Q: The target is a protein adenylyltransferase from Methanospirillum: MNRVDTCDEIRDIINLHRKNLQKKYHITRIGIFGSAARNDLKDTSDIDILVEFDQSVGFFLMSHLQNEMRLLLGRDVDLTTPGALHPLLRSSIMEDIVYV

The starting nanobody, numbered sequentially along its chain, is: QVQLVESGGALVQPGGSLRLSCAASGFTVATYGMRWYRQAPGKEREWVAYIFSRSDDTSYEDSVKGRFTISRDDARNTVYLQMNSLKPEDTAVYYCAKGDNDRRYPPEISWGQGTQVTVSS

A model of the two together, with the target as the first chain:
């Protein structure tokens, strides 16, 4: 039931569960961006997370991963992938990204 | 220089209790997410308890919820793990660990030497 409030807390909680998440979802890399990476989360803020996989994953697996991270972090999570980033936002997102 | 020294591991009977200590030096435990891990024979190291840096909020692995309690004494720079209702499956080497607040990738985890807990009838 614990809600994370800082970038370091997000990193800590994800890394406590890293082996299970990577095995279950085929994850190669996880990054935090947006307000979470800047330590600027408000009470209602979602956590922006970029995920890379070692194989193609479908919408069902992505939706399940998003819900699992929500439960672990106590906040809604917006997952994206490098290929899904809007081209106009890509450089600013990658400039601020904090890998886990 | 960061050091973590675990103590308090022992042989106990099922249903017993034990309190582990983790004395830290070279950093302030209150400024980091501190955690306990364990490694049973033939298994990978797994986390069991976590205490948040900014508050006394805690998180636990499912198999230890309600039985284990992590706590911190800021004045002594020490982290504790109170273990109640111990079971044979709790048998492991228990490690204290400090997370990495430097945002480096991959994150660097600092470990203690571990303390052996054995639960056997």
């Amino acid at each position: 039931m614990n809600r994370v409030d800082t970038c370091d807390e997000i990193r800590d909680i994800i890394n406590l569960h890293r082996k299970n998440l990577q095995k279950k979802y085929h994850i190669t890399r996880i990054g935090i961006f947006g307000s979470a990476a800047r330590n600027d989360l408000k009470d209602t803020s979602d956590i922006d997370i970029l995920v890379e996989f070692d194989q193609s994953v479908g919408f069902f697996l992505m939706s399940h991963l998003q819900n699992e991270m929500r439960l672990l972090l106590g906040r809604d999570v917006d997952l994206t992938t490098p290929g899904a980033l809007h081209p106009l936002l890509r450089s600013s997102i990658m400039e601020d990204i904090v890998y886990v | 220089q960061v050091q973590l020294v675990e103590s308090g591991g022992a042989l106990v009977q099922p249903g017993g209790s034990l309190r582990l200590s983790c004395a830290a030096s070279g950093f302030t435990v209150a400024t980091y997410g501190m955690r306990w891990y364990r490694q049973a024979p033939g298994k990978e190291r797994e986390w069991v308890a976590y205490i948040f840096s900014r508050s006394d909020d805690t998180s636990y692995e499912d198999s230890v919820k309600g039985r284990f309690t992590i706590s911190r004494d800021d004045a002594r720079n020490t982290v504790y793990l109170q273990m109640n209702s111990l079971k044979p499956e709790d048998t492991a080497v228990y490690y204290c660990a400090k997370g990495d607040n430097d945002r480096r990738y991959p994150p660097e985890i600092s470990w203690g030497q571990g303390t052996q807990v054995t639960v056997s009838s």

A: All structures and binding changes here are computed predictions, not measurements.

Q: The binder's Arg54, in CDR2, has no steady contact with the target. Should R54N be considered a gain-of-binding mutant?

A: No, it is predicted to lose binding, and no reliable bound pose emerges. The target's acidic Asp5 and Glu9 lie nearby, so arginine may supply a longer-range attraction that neutral asparagine cannot.

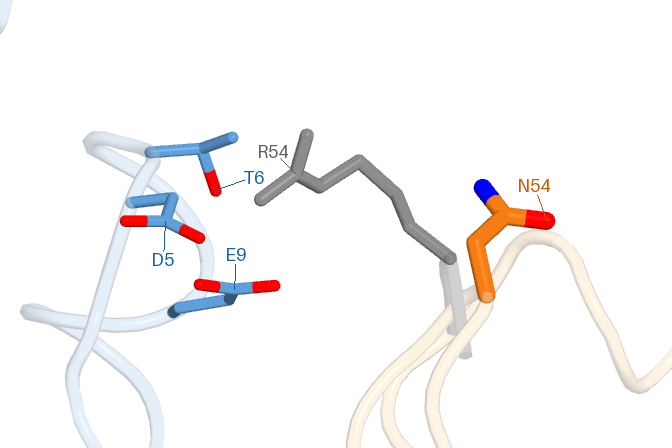
R54N is shown near target Asp5, Thr6 and Glu9, with the old side chain gray, the new one orange and target residues blue. The close-ups each come from a single predicted structure, whose polar contacts are dashed; the description keeps to bonds found in a majority of the models.

Q: In CDR3, Arg103 rests against target Cys7 and Val98 and hydrogen-bonds to the backbone of Ala37. How would you characterise the outcome of R103W?

A: Predicted binding is severely impaired, with no convincing placement on the target. A rigid indole probably cannot reproduce arginine's flexible reach and hydrogen-bonding tip.

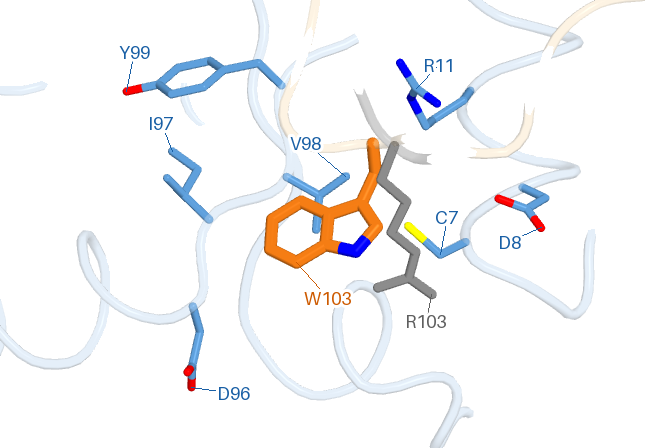
R103W is overlaid on the earlier pose near target Cys7, Asp8, Arg11 and Val98.

Q: Back at the binder's Arg54, which lacks a steady partner, is R54G predicted to bind more strongly?

A: No, it appears to bind far more weakly, and its pose is uncertain. Glycine removes the positive charge and may also loosen CDR2.

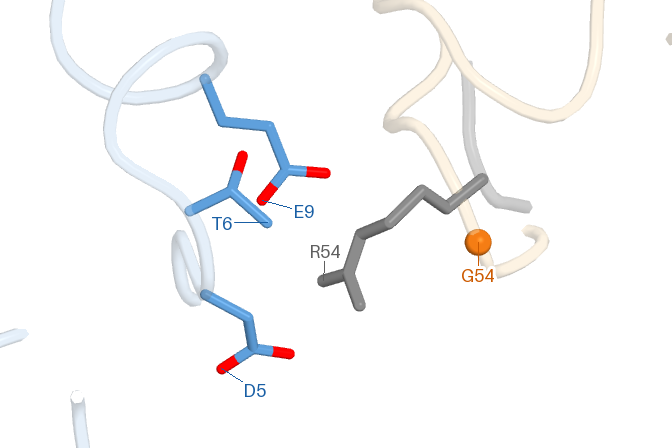
R54G is shown near target Asp5, Thr6 and Glu9.

Q: R54Q puts a fairly long, polar side chain at that same position. Can you say whether it raises binding?

A: It doesn't; it sharply lowers predicted binding and leaves the pose unresolved. Length and polarity apparently cannot stand in for arginine's charge.

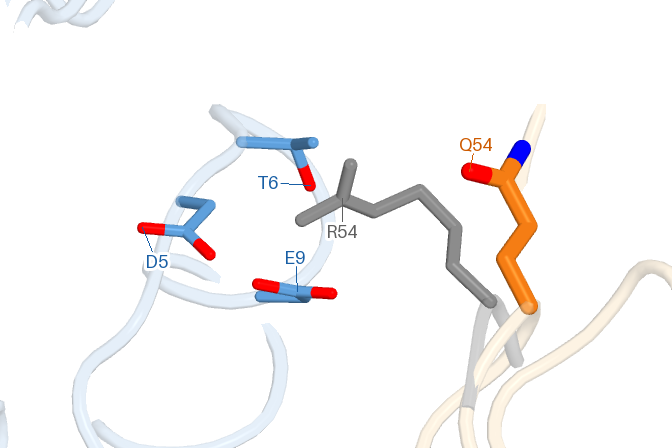
R54Q is overlaid on the earlier pose near target Asp5, Thr6 and Glu9.

Q: Tyr50 in CDR2 lies against the target's helical Asp12, Ile13 and Leu16, and hydrogen-bonds to Asp12. Would Y50F strengthen the binder's grip?

A: No, it greatly weakens the modelled grip, and no dependable complex emerges. Phenylalanine keeps the ring and lacks only the hydroxyl, which suggests that the bond to Asp12 matters a great deal.

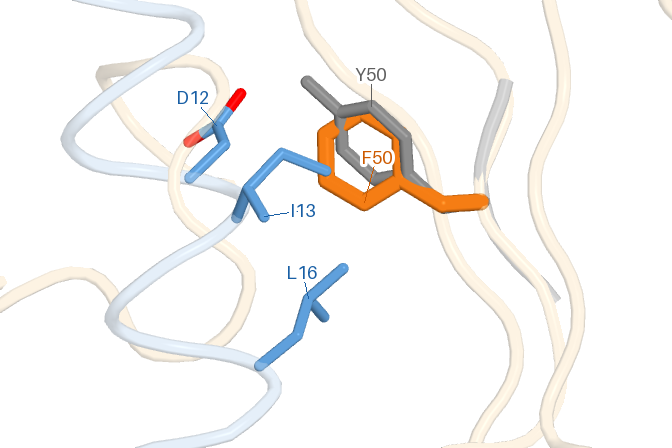
Y50F is overlaid on the earlier pose beside target Asp12, Ile13 and Leu16.

Q: Phe52, also in CDR2, touches target Asn2, Glu9 and Ile13. Does F52W count as a gain-of-binding mutation?

A: No, it is expected to lose binding. Its new contacts cannot be assigned with confidence, but the larger ring system may fit poorly in a space that suits phenylalanine.

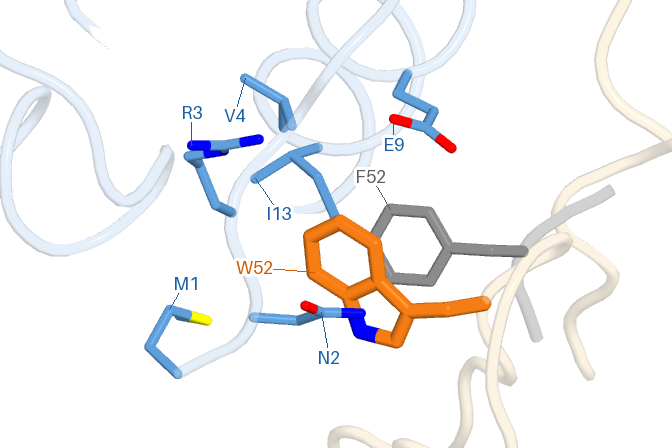
F52W is shown among target Asn2, Val4, Glu9 and Ile13.

Q: Arg35 in CDR1 forms a salt bridge with target Asp12 and leans on Leu16. What is the binding outcome of R35G?

A: Binding is heavily impaired in the prediction, with no settled pose. Glycine offers neither a charge for Asp12 nor a side chain to cover Leu16, and either loss could contribute.

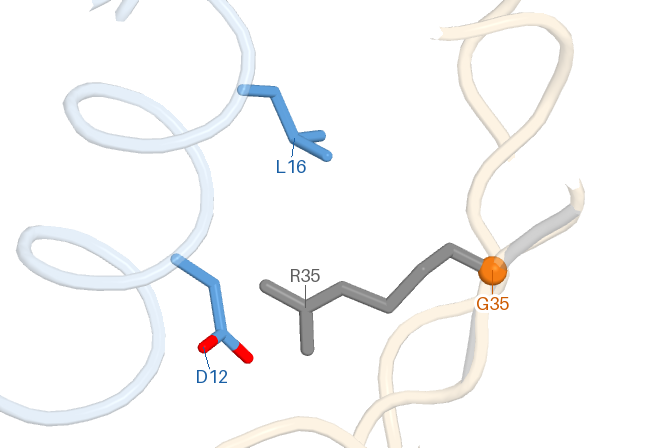
R35G is overlaid on the earlier pose beside target Asp12 and Leu16.

Q: Tyr105 in CDR3 sits against target Arg29, Tyr99 and Val100. Is Y105F predicted to bind more strongly?

A: No, it appears comparable, so the running best keeps tyrosine. Phenylalanine touches the same residues, suggesting that the ring does the work here and the hydroxyl adds little.

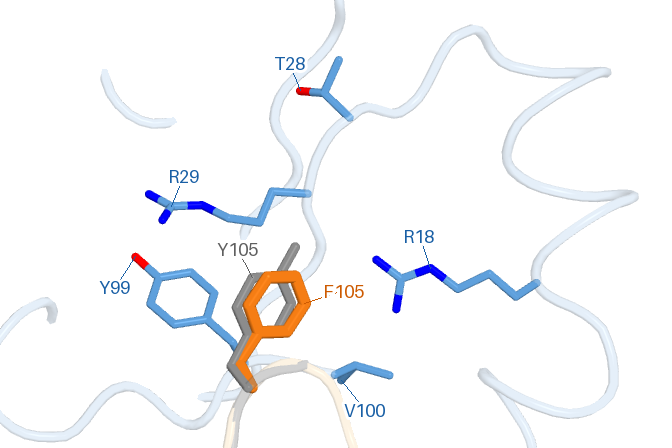
Y105F is shown with target Arg29, Tyr99 and Val100.

Q: Asn101 in CDR3 contacts target Asp8. Does N101F raise binding?

A: It doesn't; computed binding falls steeply, and the binder cannot be placed reliably. A bulky hydrophobic ring probably suits the space beside a charged aspartate less well than a small polar amide does.

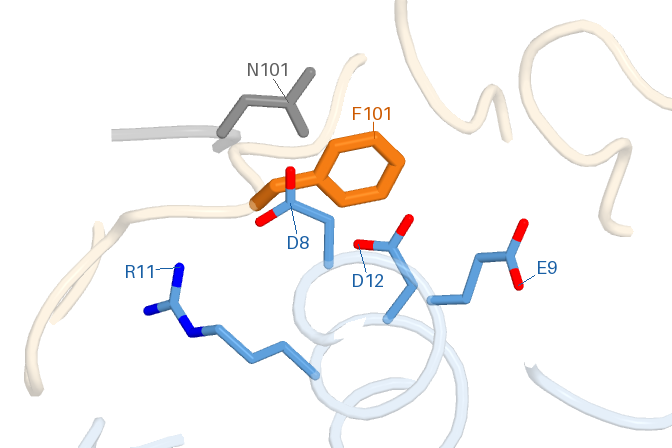
N101F is overlaid on the earlier pose near target Asp8, Glu9, Arg11 and Asp12.

Q: Would R54Y, putting an aromatic ring where the binder's arginine has no lasting contact, strengthen the grip?

A: No, the predicted grip is far weaker, with no trustworthy pose. Asparagine, glycine, glutamine and tyrosine all remove the positive charge, which fits an electrostatic role, although direct contacts do not explain these losses.

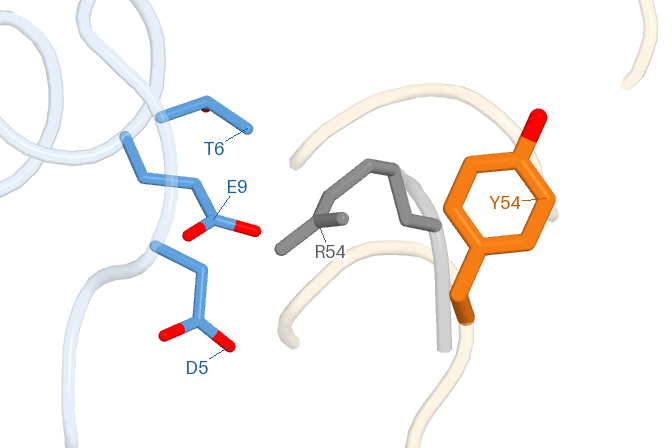
R54Y is shown near target Asp5, Thr6 and Glu9.

Q: Ala30 in CDR1 makes no steady contact with the target either. Should A30S be considered a gain-of-binding mutant?

A: Yes, it is predicted to gain binding, and it becomes the running best. Ser30 also has no steady target partner, so the contacts do not explain the gain. An effect on the loop's shape is one possibility.

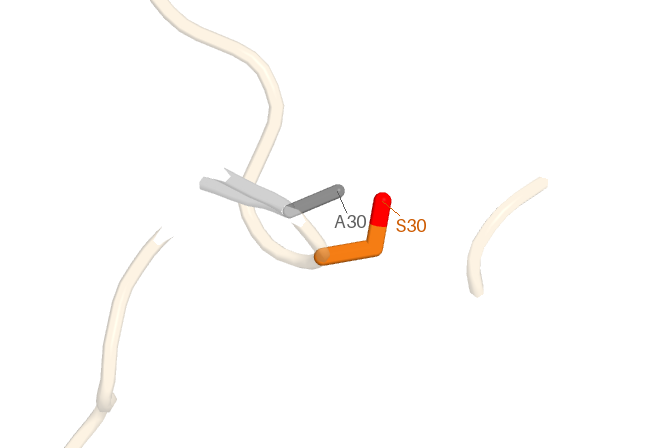
A30S is shown with no target residue close enough to be drawn.

Q: With Ser30 carried forward, how would you characterise F52G, which removes the binder's ring from target Asn2, Glu9 and Ile13?

A: Modelled binding is greatly impaired, and the pose is unclear. Glycine probably leaves a gap over Ile13. Since tryptophan also does worse, the position seems to prefer a ring of phenylalanine's size.

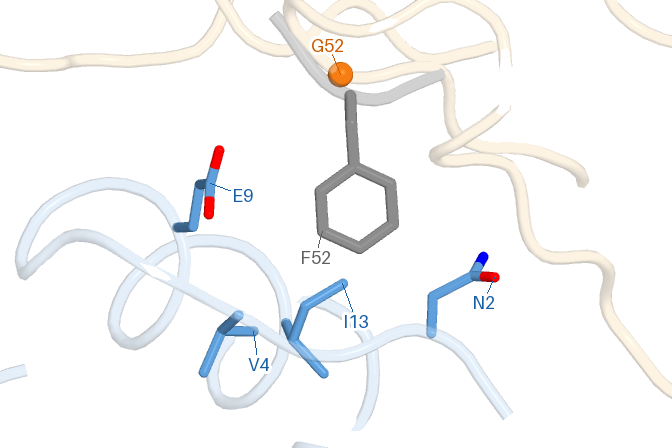
F52G is overlaid on the earlier pose near target Asn2, Val4, Glu9 and Ile13.

Q: The binder's Tyr50 hydrogen-bonds to target Asp12 and covers Ile13 and Leu16. Is Y50K predicted to bind more strongly?

A: No, it appears far weaker, without a credible bound arrangement. Lysine could in principle pair with Asp12, but it lacks a flat packing surface. Together with Y50F, this suggests that both ring and hydroxyl are needed.

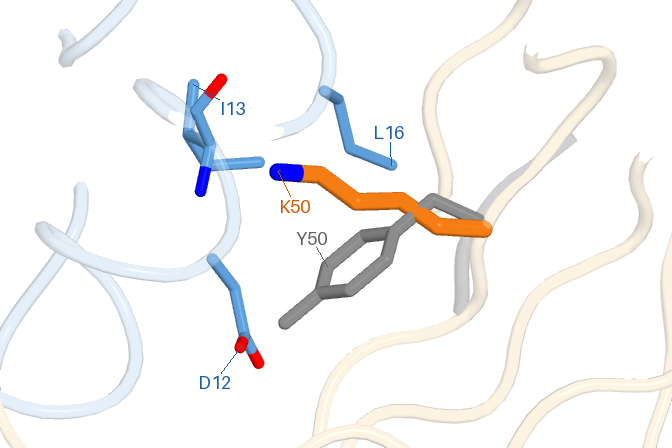
Y50K is overlaid on the earlier pose beside target Asp12, Ile13 and Leu16.

Q: Asp57 in CDR2 touches target Asn2. Can you say whether D57K raises binding?

A: It does in the prediction, and Lys57 joins Ser30 in the running best. Lysine keeps the Asn2 contact, hydrogen-bonds to the backbone of target Arg3 and forms a salt bridge with Asp5. Reversing the charge probably turns repulsion from Asp5 into attraction, while the longer side chain reaches the backbone of this N-terminal loop.

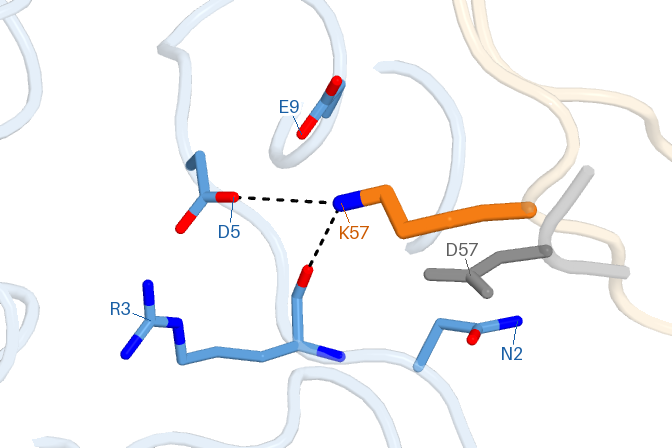
D57K is shown with target Asn2, Arg3, Asp5 and Glu9.

Q: Would Y105M, replacing the binder's ring against target Arg29, Tyr99 and Val100, tighten the grip?

A: No, it weakens the computed grip. Methionine keeps Tyr99 and Val100 but loses Arg29. Elsewhere in CDR3, Asp100, Asn101 and Arg103 lose their respective contacts with target Arg11, Asp8 and Ala37. Arg103 gains a salt bridge to Asp8, and the binder's Arg35 and Phe52 pick up packing against target Leu16 and Val4, apparently without compensating. A ring, whether tyrosine or phenylalanine, may both cover Arg29 and keep CDR3 seated.

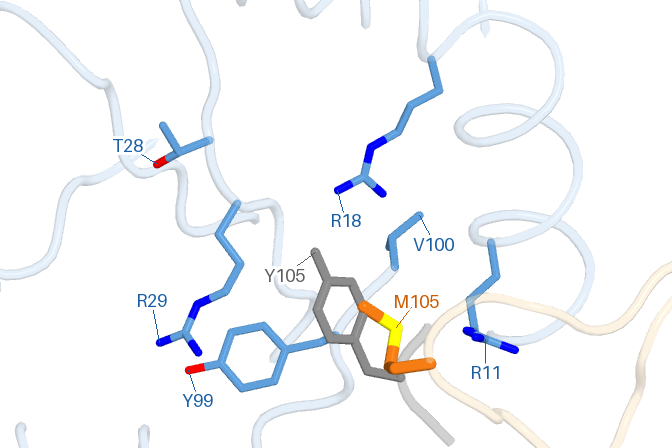
Y105M is shown with target Arg11, Arg29, Tyr99 and Val100.

Q: Ser53 in CDR2 only grazes target Glu9. Is S53K a gain-of-binding mutation?

A: No, a large loss is predicted, even though Lys53 packs against target Asp8 and forms a salt bridge with it. The binder's Phe52 trades target Asn2 for Val4, and Tyr105 gains target Arg18, while Asp100 and Asn101 lose their contacts with target Arg11 and Asp8. The long side chain may displace CDR3, costing more than the new ion pair returns.

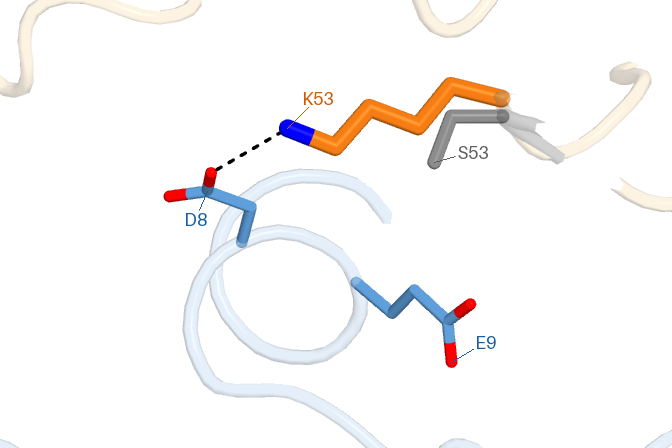
S53K is shown beside target Asp8 and Glu9.

Q: What is the outcome of S53R, at that same serine on the edge of target Glu9?

A: Predicted binding is badly impaired, and no clear pose emerges. As with lysine, there is probably too little room for a long side chain, despite the acidic surroundings.

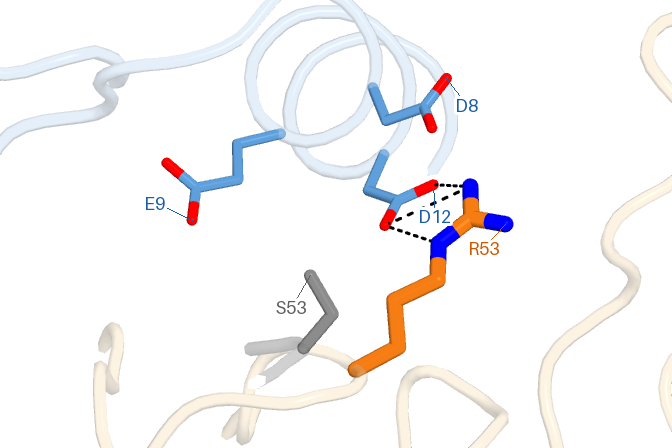
S53R is shown near target Asp8, Glu9 and Asp12.

Q: The binder's Arg103 contacts target Cys7, Val98 and the Ala37 backbone. Is R103Y predicted to bind more strongly?

A: No, it appears to bind far more weakly. Tyrosine gives up those contacts and merely brushes target Arg11, while the binder's Asn101 and Pro107 come away from target Asp8 and Val100. Like tryptophan, it seems unable to fit where arginine anchors the loop.

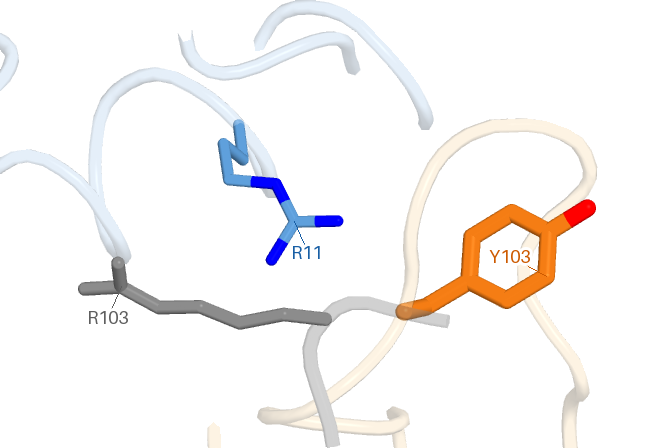
R103Y is shown near target Arg11, with the old binder overlaid on the new pose.

Q: Which design is best overall?

A: The one carrying A30S and D57K. It is predicted to bind far better than the start, with moderate confidence in its interface: QVQLVESGGALVQPGGSLRLSCAASGFTVSTYGMRWYRQAPGKEREWVAYIFSRSDKTSYEDSVKGRFTISRDDARNTVYLQMNSLKPEDTAVYYCAKGDNDRRYPPEISWGQGTQVTVSS

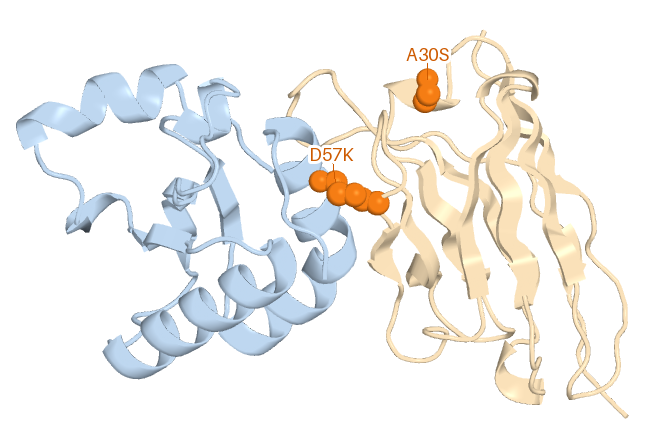
The final complex is shown with the target pale blue, the binder pale orange and the side chains changed by A30S and D57K as orange spheres.

Q: What does this target want from a binder?

A: The predictions favor aromatic packing and complementary charge along the target helix bearing Asp12, Ile13 and Leu16. On the binder, that means Tyr50 with its hydroxyl, a phenylalanine-sized ring at 52, and Arg35 paired with target Asp12. Framework Trp47 and Glu44 also contact this helix, though no mutant tests them.

Near the target's N-terminus, they favor Lys57 reaching target Asp5, and Arg54 despite its lack of a steady partner. In CDR3 they favor Arg103 reaching the target's Ala37 backbone, a small polar Asn101, and tyrosine or phenylalanine at 105. Serine is preferred to alanine at binder position 30, for unclear reasons.

They disfavor long basic side chains at 53, aromatic rings at 101 or 103, methionine at 105, and glycine at 35 or 52. Positive charge appears to help against this acidic patch only where it fits without disturbing neighboring contacts.